Side-chain swaps in a minibinder against Nannocystis RNA 2',3'-cyclic phosphodiesterase

Target sequence: MPRLFIGIDLPEGVDDHLEMMCYGLPEARWEGADKFHLTLRFIGEVDGRVHREIVDALQELDSPSFMLGLKGMGVFPPRGVPTSVWAGLADPGPVIALRQKVDACLRKVPDVPPDPRKFTPHVTIARVGDCELDDVMVYLTEHALMRTELFPVERVLLFSSTKTHRGSAYRIEAAFPLRPV

Starting binder, 94 residues: MDFEKLSNEELLERMRELAPEVKKLAKEQGESLSVDKSEYGDDLANNADFALLQYFSVKALQEKYGVSAKEAVKFFMRVYTPENAEEFVEIFEQ

Backbone model:
């Protein structure tokens, strides 16, 4: 079964900006422009009934649209050998609020338990588990001042993910508009 | 400069000497550095402010000691640890 997650896609101009950063780190596996996204909530594998319940619950999502910009860089995990590098947000407040509204909708779906992990909103740039630590940290430093222009967030997406030999393949399963402001 | 031979206390002393230049460089870029004890937990490397602190620390090290970016990063990673959290916060609050 494919894995589900809820997220935000990025406009072409922002994808292009991030794609221009996808070099200069030996052995990195770059996500590529067609895969850049901000995950709001990971769900995982569910059956068709639970999938339909998620879609139905998210029809009730009522949250305002907002402007978003990317700013700064980070890594996961915070300690030890990094496995990914990511772009942060200029103002995470509206995204955190949106995640809370999404979680409230999902509480109506018993088979989707709360996620206890701290929510750190981010956009993954590369998988770096095969990179030398020093090279990763130099890359992080070289892009630390990164920022994009603001762009509107007008919908939330339900994605499915399947593994291929070239990495994950994502598909949009449903879209949920945000309230115009 | 051979940072590998310095003790933890010597690394902290070097960082204390460096901090005014780190803050100066950040201010010149219009950036505010955030060094909070709560950020030393699981979120140190995930905080966008960590990358800015590393950036300006690396720049300051390169200017003062003429070291490569890799050498400067190695220094920063040795001093910017949970064990040094309270001392690091004090260094940058002054």
């Amino acid at each position: 079964m494919p894995r589900l997650f809820i997220g935000i896609d990025l406009p072409e101009g922002v994808d292009d900006h991030l794609e221009m950063m996808c070099y200069g780190l030996p052995e990195a596996r770059w996500e590529g422009a067609d895969k850049f996204h901000l995950t709001l909530r990971f769900i995982g594998e569910v059956d068709g009934r639970v999938h339909r319940e998620i879609v139905d619950a998210l029809q009730e999502l009522d949250s305002p649209s907002f402007m978003l910009g990317l700013k700064g860089m980070g890594v996961f995990p915070p300690r030890g050998v990094p496995t990914s590098v990511w772009a942060g947000l200029a103002d995470p407040g509206p995204v955190i609020a949106l995640r809370q509204k999404v979680d409230a909708c999902l509480r109506k779906v018993p088979d989707v338990p709360p996620d206890p992990r701290k929510f750190t909103p981010h956009v993954t740039i590369a998988r770096v588990g095969d990179c030398e630590l020093d090279d990763v940290m130099v890359y992080l430093t070289e892009h630390a001042l990164m920022r994009t222009e603001l762009f509107p967030v007008e919908r939330v997406l339900l994605f499915s993910s399947t593994k291929t030999h070239r990495g994950s393949a994502y598909r949009i399963e449903a879209a949920f508009p945000l309230r115009p402001v | 400069m051979d940072f590998e031979k310095l003790s933890n206390e010597e690394l902290l002393e070097r960082m204390r000497e460096l901090a005014p230049e780190v803050k100066k460089l950040a201010k010149e870029q219009g950036e505010s550095l955030s060094v909070d004890k709560s950020e030393y937990g699981d979120d140190l490397a995930n905080n966008a402010d960590f990358a800015l602190l590393q950036y300006f620390s690396v720049k300051a090290l390169q200017e003062k000691y003429g070291v490569s970016a890799k050498e400067a990063v190695k220094f920063f990673m040795r001093v910017y640890t949970p064990e040094n959290a309270e001392e690091f916060v004090e260094i940058f609050e002054q």

The site comprises a target helix spanning Asp134 to Glu142, the following loop (Ala144, Leu145, Arg147), and a strand and loop running from Lys71 through Pro78 and Arg79. All structures and binding outcomes are computed, not measured, and may be mistaken. Each variant is built on the current lead, the best design so far, and its swaps are kept only where stated.

1. N46I+K70E alters binder Asn46, which rests on target Pro78, and Lys70, which pairs with target Asp135. Against the starting design, it likely loses on binding. No reliable pose emerges, but glutamate beside an acidic patch could be repelled.

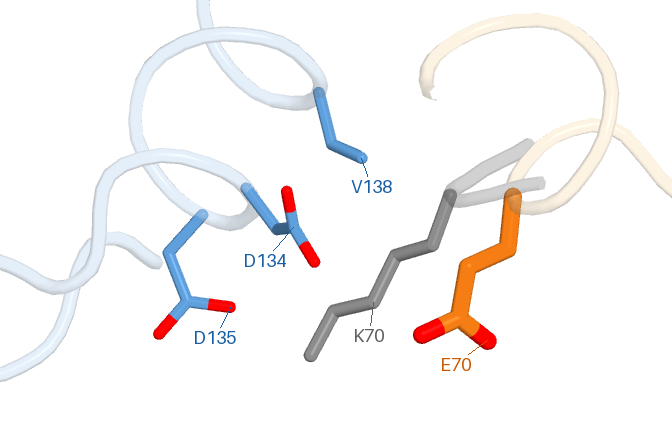
K70E near target Asp134, Asp135 and Val138, with the old side chain gray, the new orange and the target residues blue. Dashes in these pictures mark polar contacts in a single prediction; the text counts only contacts that most of the models share.

2. N46V+A48S+V58I changes binder Asn46 again, plus Ala48 and Val58, which graze target Met73 and Thr141 respectively. Introducing it lowers predicted affinity. Val46 keeps target Pro78 and Ile58 settles against target Thr141, but binder Phe50 leaves target Leu140, a possible cost.

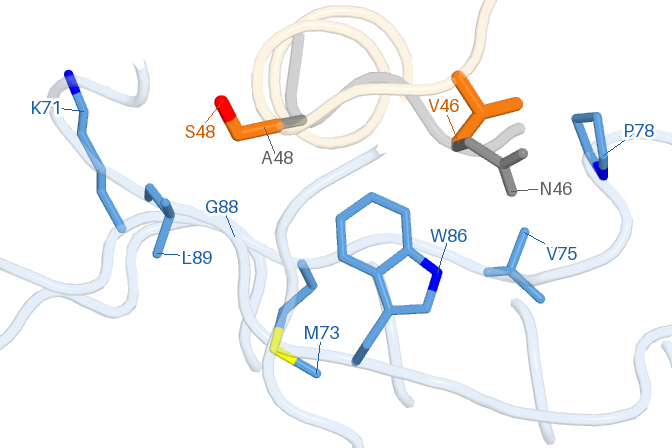
N46V+A48S near target Met73, Pro78 and Trp86.

3. Q54A+Y55N replaces binder Gln54, hydrogen-bonded to target Thr141 and the Met137 backbone, and Tyr55, which covers target Thr141, Ala144 and Leu145. The modelled interface is about as stable as before. Both hydrogen bonds vanish and Asn55 misses Leu145, which binder Glu31 now reaches. Those bonds may contribute little net stability.

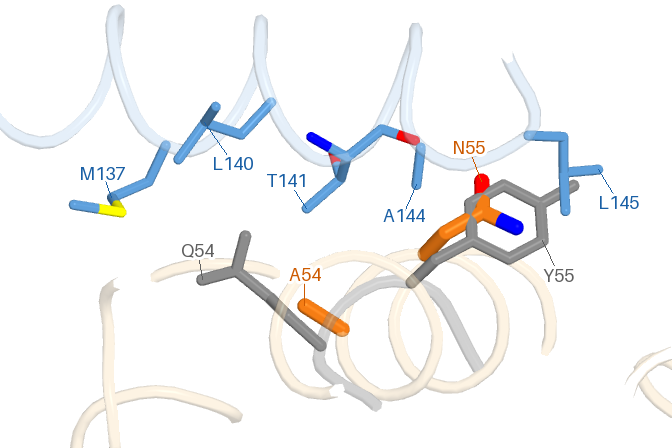
Q54A+Y55N near target Met137, Thr141 and Leu145.

4. L44V+A45G trims binder loop residues Leu44, without a steady partner, and Ala45, against target Pro78. The model leaves affinity about where it was. Both new residues only brush Pro78, suggesting that the alanine contact is dispensable.

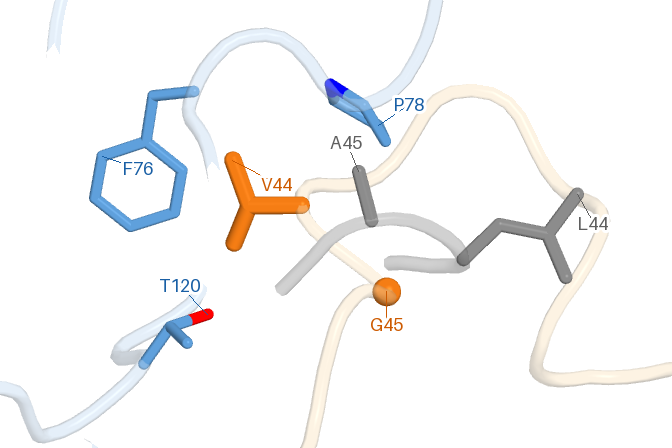
L44V+A45G near target Pro78, with the old binder overlaid on the new pose.

5. Q29M+A51K+F56M changes binder Gln29 and Phe56, both skimming target Leu145, and Ala51, nestled among target Met73, Leu140 and Ala144. It likely loses on binding. Lys51 hydrogen-bonds to the Met73 backbone, but the pose shifts and binder Glu31 loses its salt bridges to target Lys71 and Arg147. Lysine may be too large and polar for this hydrophobic spot.

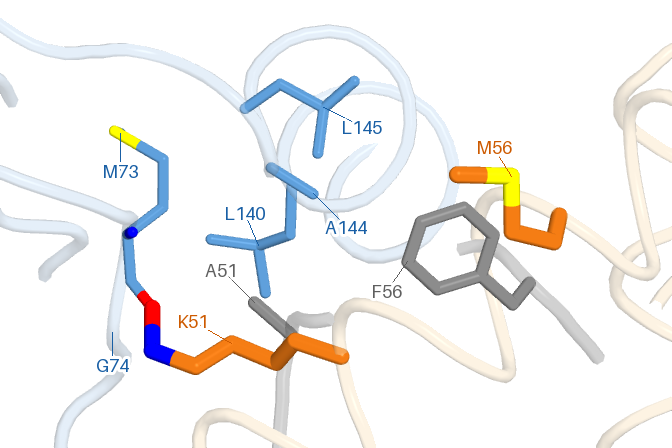
A51K+F56M near target Met73, Leu140 and Leu145.

6. A45L+K70R alters the binder's contacts with target Pro78 and Asp135 respectively. Introducing it raises predicted affinity, making this the current lead. In a shifted pose, Leu45 reaches target Val75 and Met137, while Arg70 bridges both target Asp134 and Asp135. Added hydrophobic burial, broader charge pairing or both could be responsible.

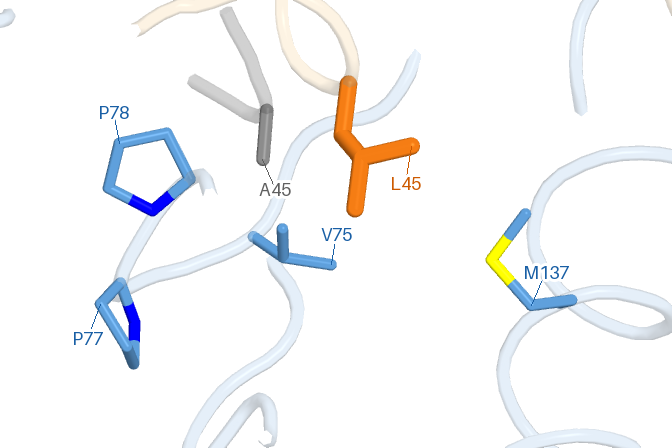
A45L near target Val75, Pro78 and Met137.

7. N46V+R70N replaces binder Asn46, now touching target Gly74 and Trp86 and hydrogen-bonded to the Val75 backbone, and the doubly bridged Arg70. The modelled interface is less stable. Val46 moves to target Pro78, Asn70 merely grazes target Val138, and binder Leu45 loses its new partners. The missing polar bonds probably contribute.

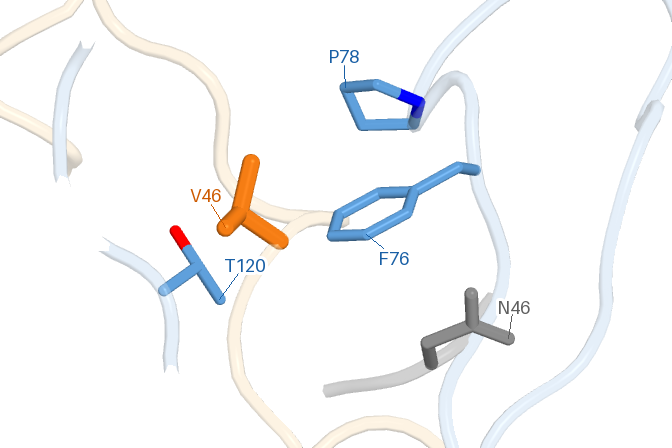
N46V near target Phe76 and Pro78, with the old binder overlaid on the new pose.

8. L44I+R70E changes the binder's unengaged Leu44 and its Arg70, paired with target Asp134 and Asp135. The model suggests much lower affinity. Ile44 finds no partner, while Glu70 lies near Asp134 in a shifted pose, pointing to charge repulsion.

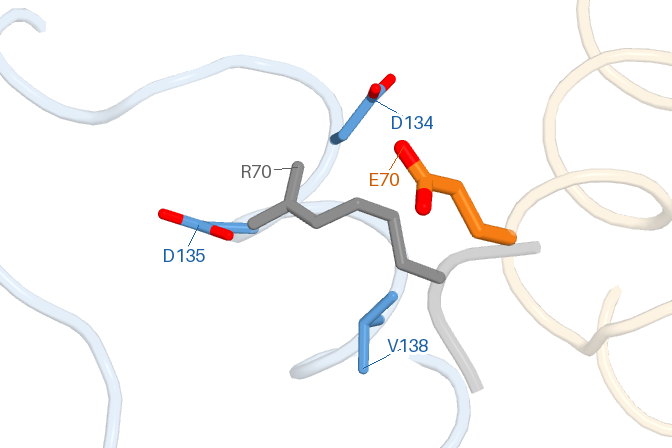
R70E near target Asp134 and Asp135.

9. D42Y+L44Y replaces binder Asp42, lightly touching target Pro78 and Arg79, and the unengaged Leu44. Against the current lead, it likely loses on binding. Neither tyrosine holds a contact, and binder Leu45 leaves target Val75 and Met137. The bulky rings may reposition the loop.

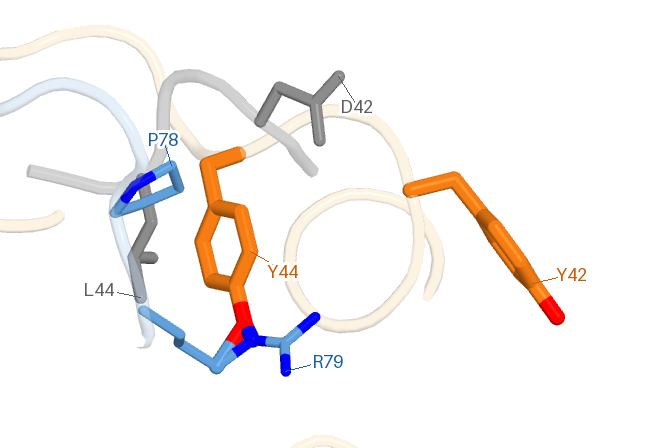
D42Y+L44Y near target Pro78 and Arg79, with the old binder overlaid on the new pose.

10. N46Y+A48P changes binder Asn46, at target Gly74, Val75 and Trp86, and Ala48, now without a partner. Predicted affinity rises, and this variant becomes the current lead. The pose shifts: Tyr46 lies against target Val75, Pro78, Arg79 and Met137, bonding backbone to backbone with Val75, and Pro48 meets target Gly72, Met73 and Trp86. Wider packing and a stiffer loop may both help.

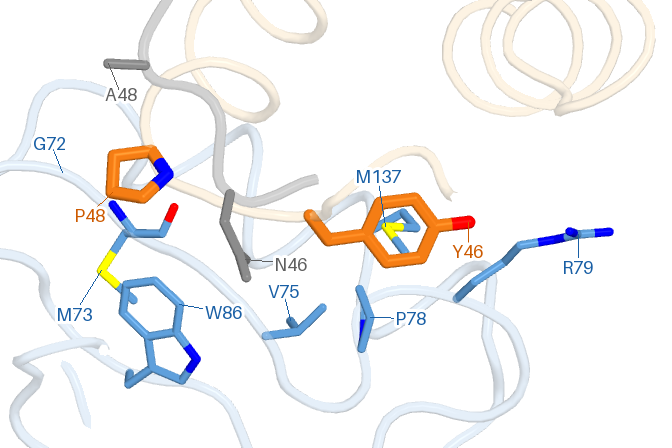
N46Y+A48P near target Met73, Val75, Pro78 and Trp86.

11. E31I+F50P+V58S replaces binder Glu31, bridging target Lys71 and Arg147; Phe50, against target Met137 and Leu140; and Val58, against target Thr141. The interface is predicted to be far less stable. The binder cannot be placed reliably, so causes are conjectural: isoleucine cannot form salt bridges, and proline may distort helix 2.

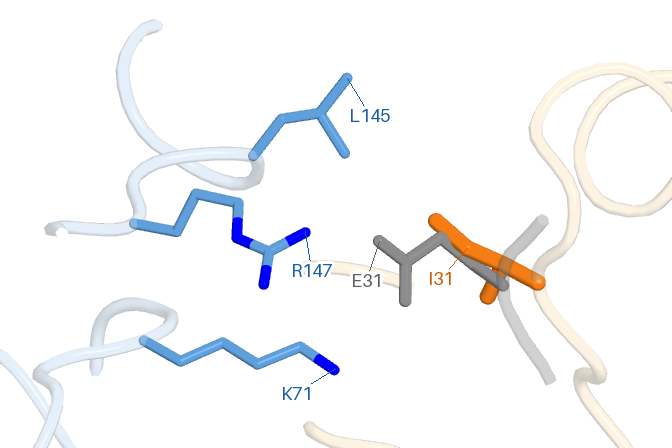
E31I near target Lys71 and Arg147.

12. Y55K+F88L changes binder Tyr55, over target Thr141, Ala144 and Leu145, and Phe88, outside the interface. The model puts affinity far lower. Lys55 keeps the same neighbors, but binder Leu45 loses target Pro78 and binder Tyr46 loses target Val75. Lysine may suit this largely nonpolar patch poorly, or Leu88 may disturb the binder's fold.

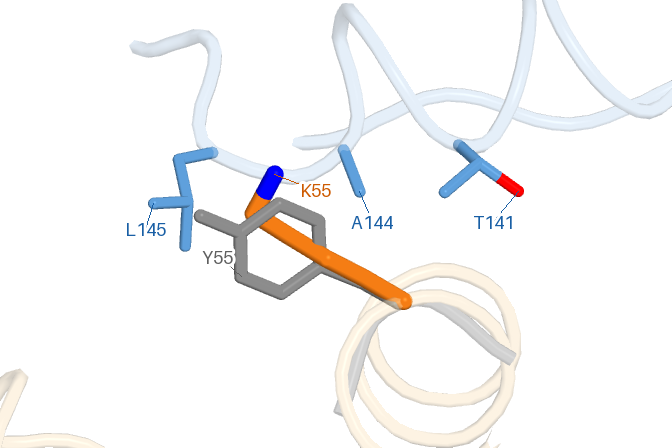
Y55K near target Thr141, Ala144 and Leu145.

13. R70E+R78K alters binder Arg70, now paired with target Asp135 alone, and the unengaged Arg78. It likely loses heavily on binding. Neither new residue holds the target, and binder Tyr46 parts from target Val75 and Met137. Charge reversal is again the probable cause.

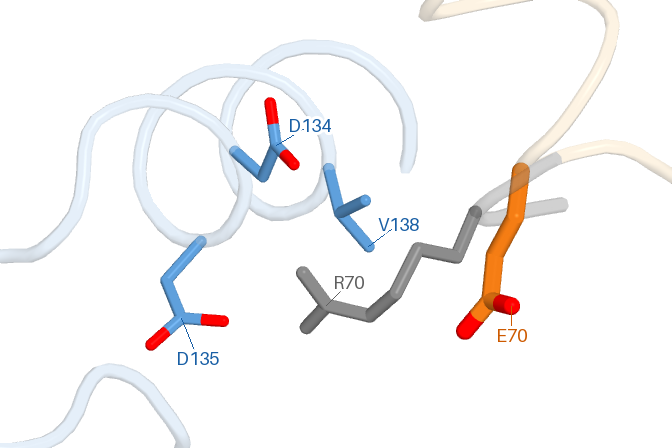
R70E near target Asp134, Asp135 and Val138.

14. D43E+Q54L replaces binder Asp43, salt-bridged to target Arg79, and Gln54, hydrogen-bonded to target Met137 and Thr141. Introducing it raises predicted affinity, and it becomes the current lead. Glu43 has no steady contact, whereas Leu54 lies against Met137 and Thr141. Nonpolar packing on this helix may outweigh the lost bonds, although neither swap is tested alone.

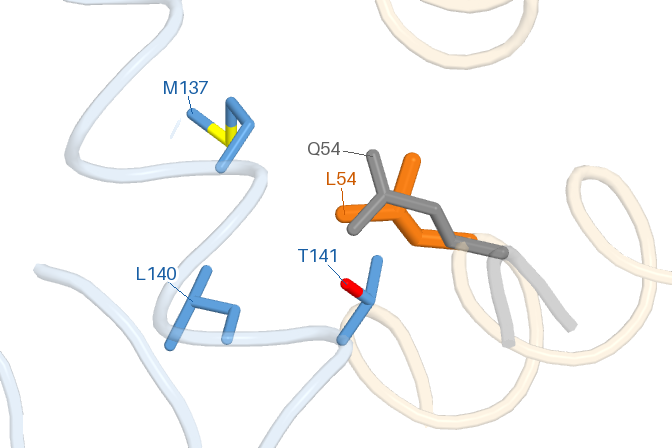
Q54L near target Met137 and Thr141.

15. Y46S+A69K+T81K changes binder Tyr46, now against target Phe76 and Pro78, and the unengaged Ala69 and Thr81. The modelled interface is more stable, and all three swaps are kept. Lys69 pairs with target Glu142, Ser46 skims Pro78, and Lys81 stays free. Binder Leu45 regains target Val75 and forms a backbone hydrogen bond with Pro78. The new salt bridge and reseated loop may share the credit.

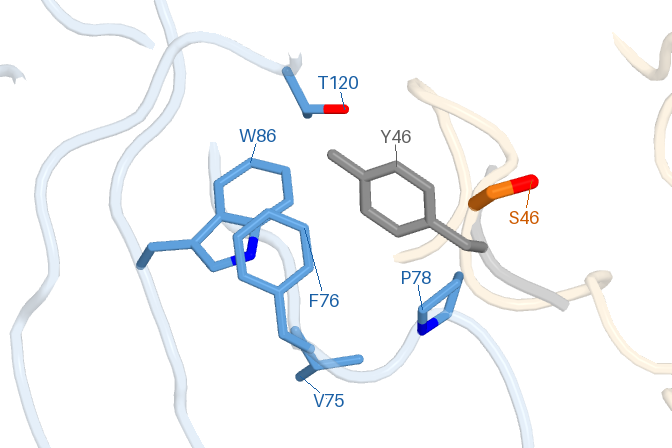
Y46S near target Val75, Phe76 and Pro78.

16. Q29R+E43R+L54V replaces binder Gln29, on target Leu145; Glu43, which now bridges target Arg79; and Leu54, on target Met137 and Thr141. The model suggests much lower affinity. Val54 keeps its partners, but Arg29 only grazes Leu145 and Arg43 approaches target Lys118. Trading a salt bridge for repulsion plausibly contributes.

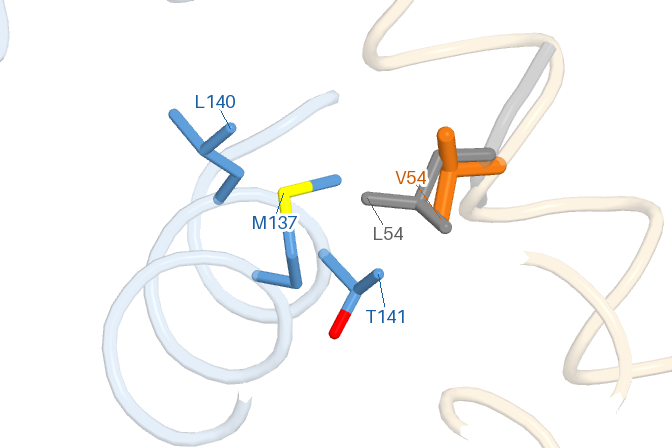
L54V near target Met137 and Thr141.

17. V73W+K74H+M77I alters binder helix 3, where Val73 and Met77 touch target Met137 and Lys74 touches target Asp134. It likely loses by a wide margin. Trp73 spreads across target Asp134, Met137 and Val138, Ile77 keeps its partner, and His74 scarcely reaches Asp134. The pose shifts and binder Leu45 loses target Val75 and its backbone bond, perhaps because tryptophan is too bulky.

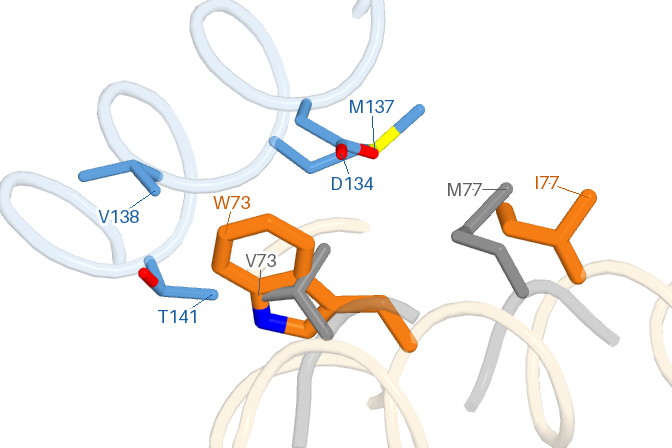
V73W+M77I near target Asp134, Met137 and Val138.

18. F50N+K69Q+R70K changes binder Phe50, against target Met137 and Leu140, and Lys69 and Arg70, paired with target Glu142 and Asp135 respectively. Predicted affinity falls sharply. Lys70 preserves its bridge, but Asn50 disengages and Gln69 trades Glu142 for target Val138. Lost aromatic packing and charge pairing are the likely costs.

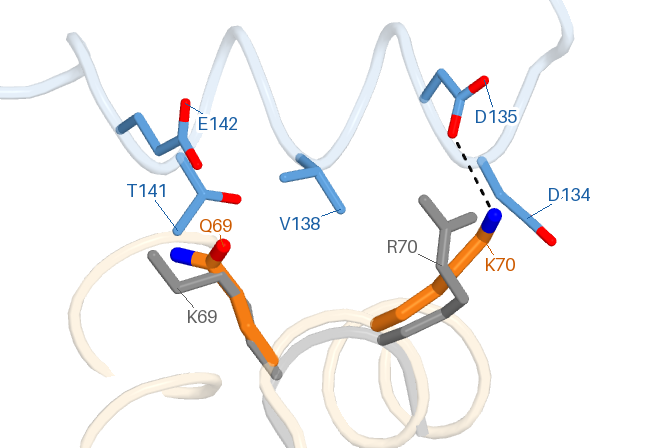
K69Q+R70K near target Asp135, Val138 and Glu142.

Variant 15 is the best design overall, with a confidently modelled interface and far better predicted binding than the start. It carries D43E+A45L+N46S+A48P+Q54L+A69K+K70R+T81K.

Final binder: MDFEKLSNEELLERMRELAPEVKKLAKEQGESLSVDKSEYGDELLSNPDFALLLYFSVKALQEKYGVSKREAVKFFMRVYKPENAEEFVEIFEQ

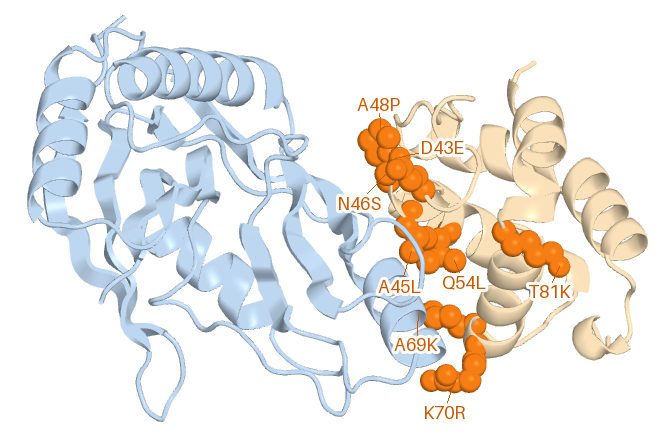
The final complex, with the target pale blue, the binder pale orange and side chains that differ from the start as orange spheres.

The predictions favor a hydrophobic center, with binder Phe50, Leu54, Val73 and Met77 around target Met137, a small Ala51 against target Met73, and Tyr55 over target Thr141, Ala144 and Leu145. In the binder loop, Leu45 covers target Val75 and Pro78, while position 46 accepts tyrosine or serine. Complementary charges surround this center: acidic binder Glu31 faces target Lys71 and Arg147, and Glu43 faces target Arg79, while basic binder Lys69 and Arg70 face target Glu142 and Asp135.

The most consistent prediction is to avoid glutamate at binder position 70. Variants also fare worse with a positive charge at 43, 51 or 55, valine or isoleucine at 46, tyrosines at 42 and 44, tryptophan at 73, or loss of Phe50. Because every variant combines swaps, these individual preferences remain inferences.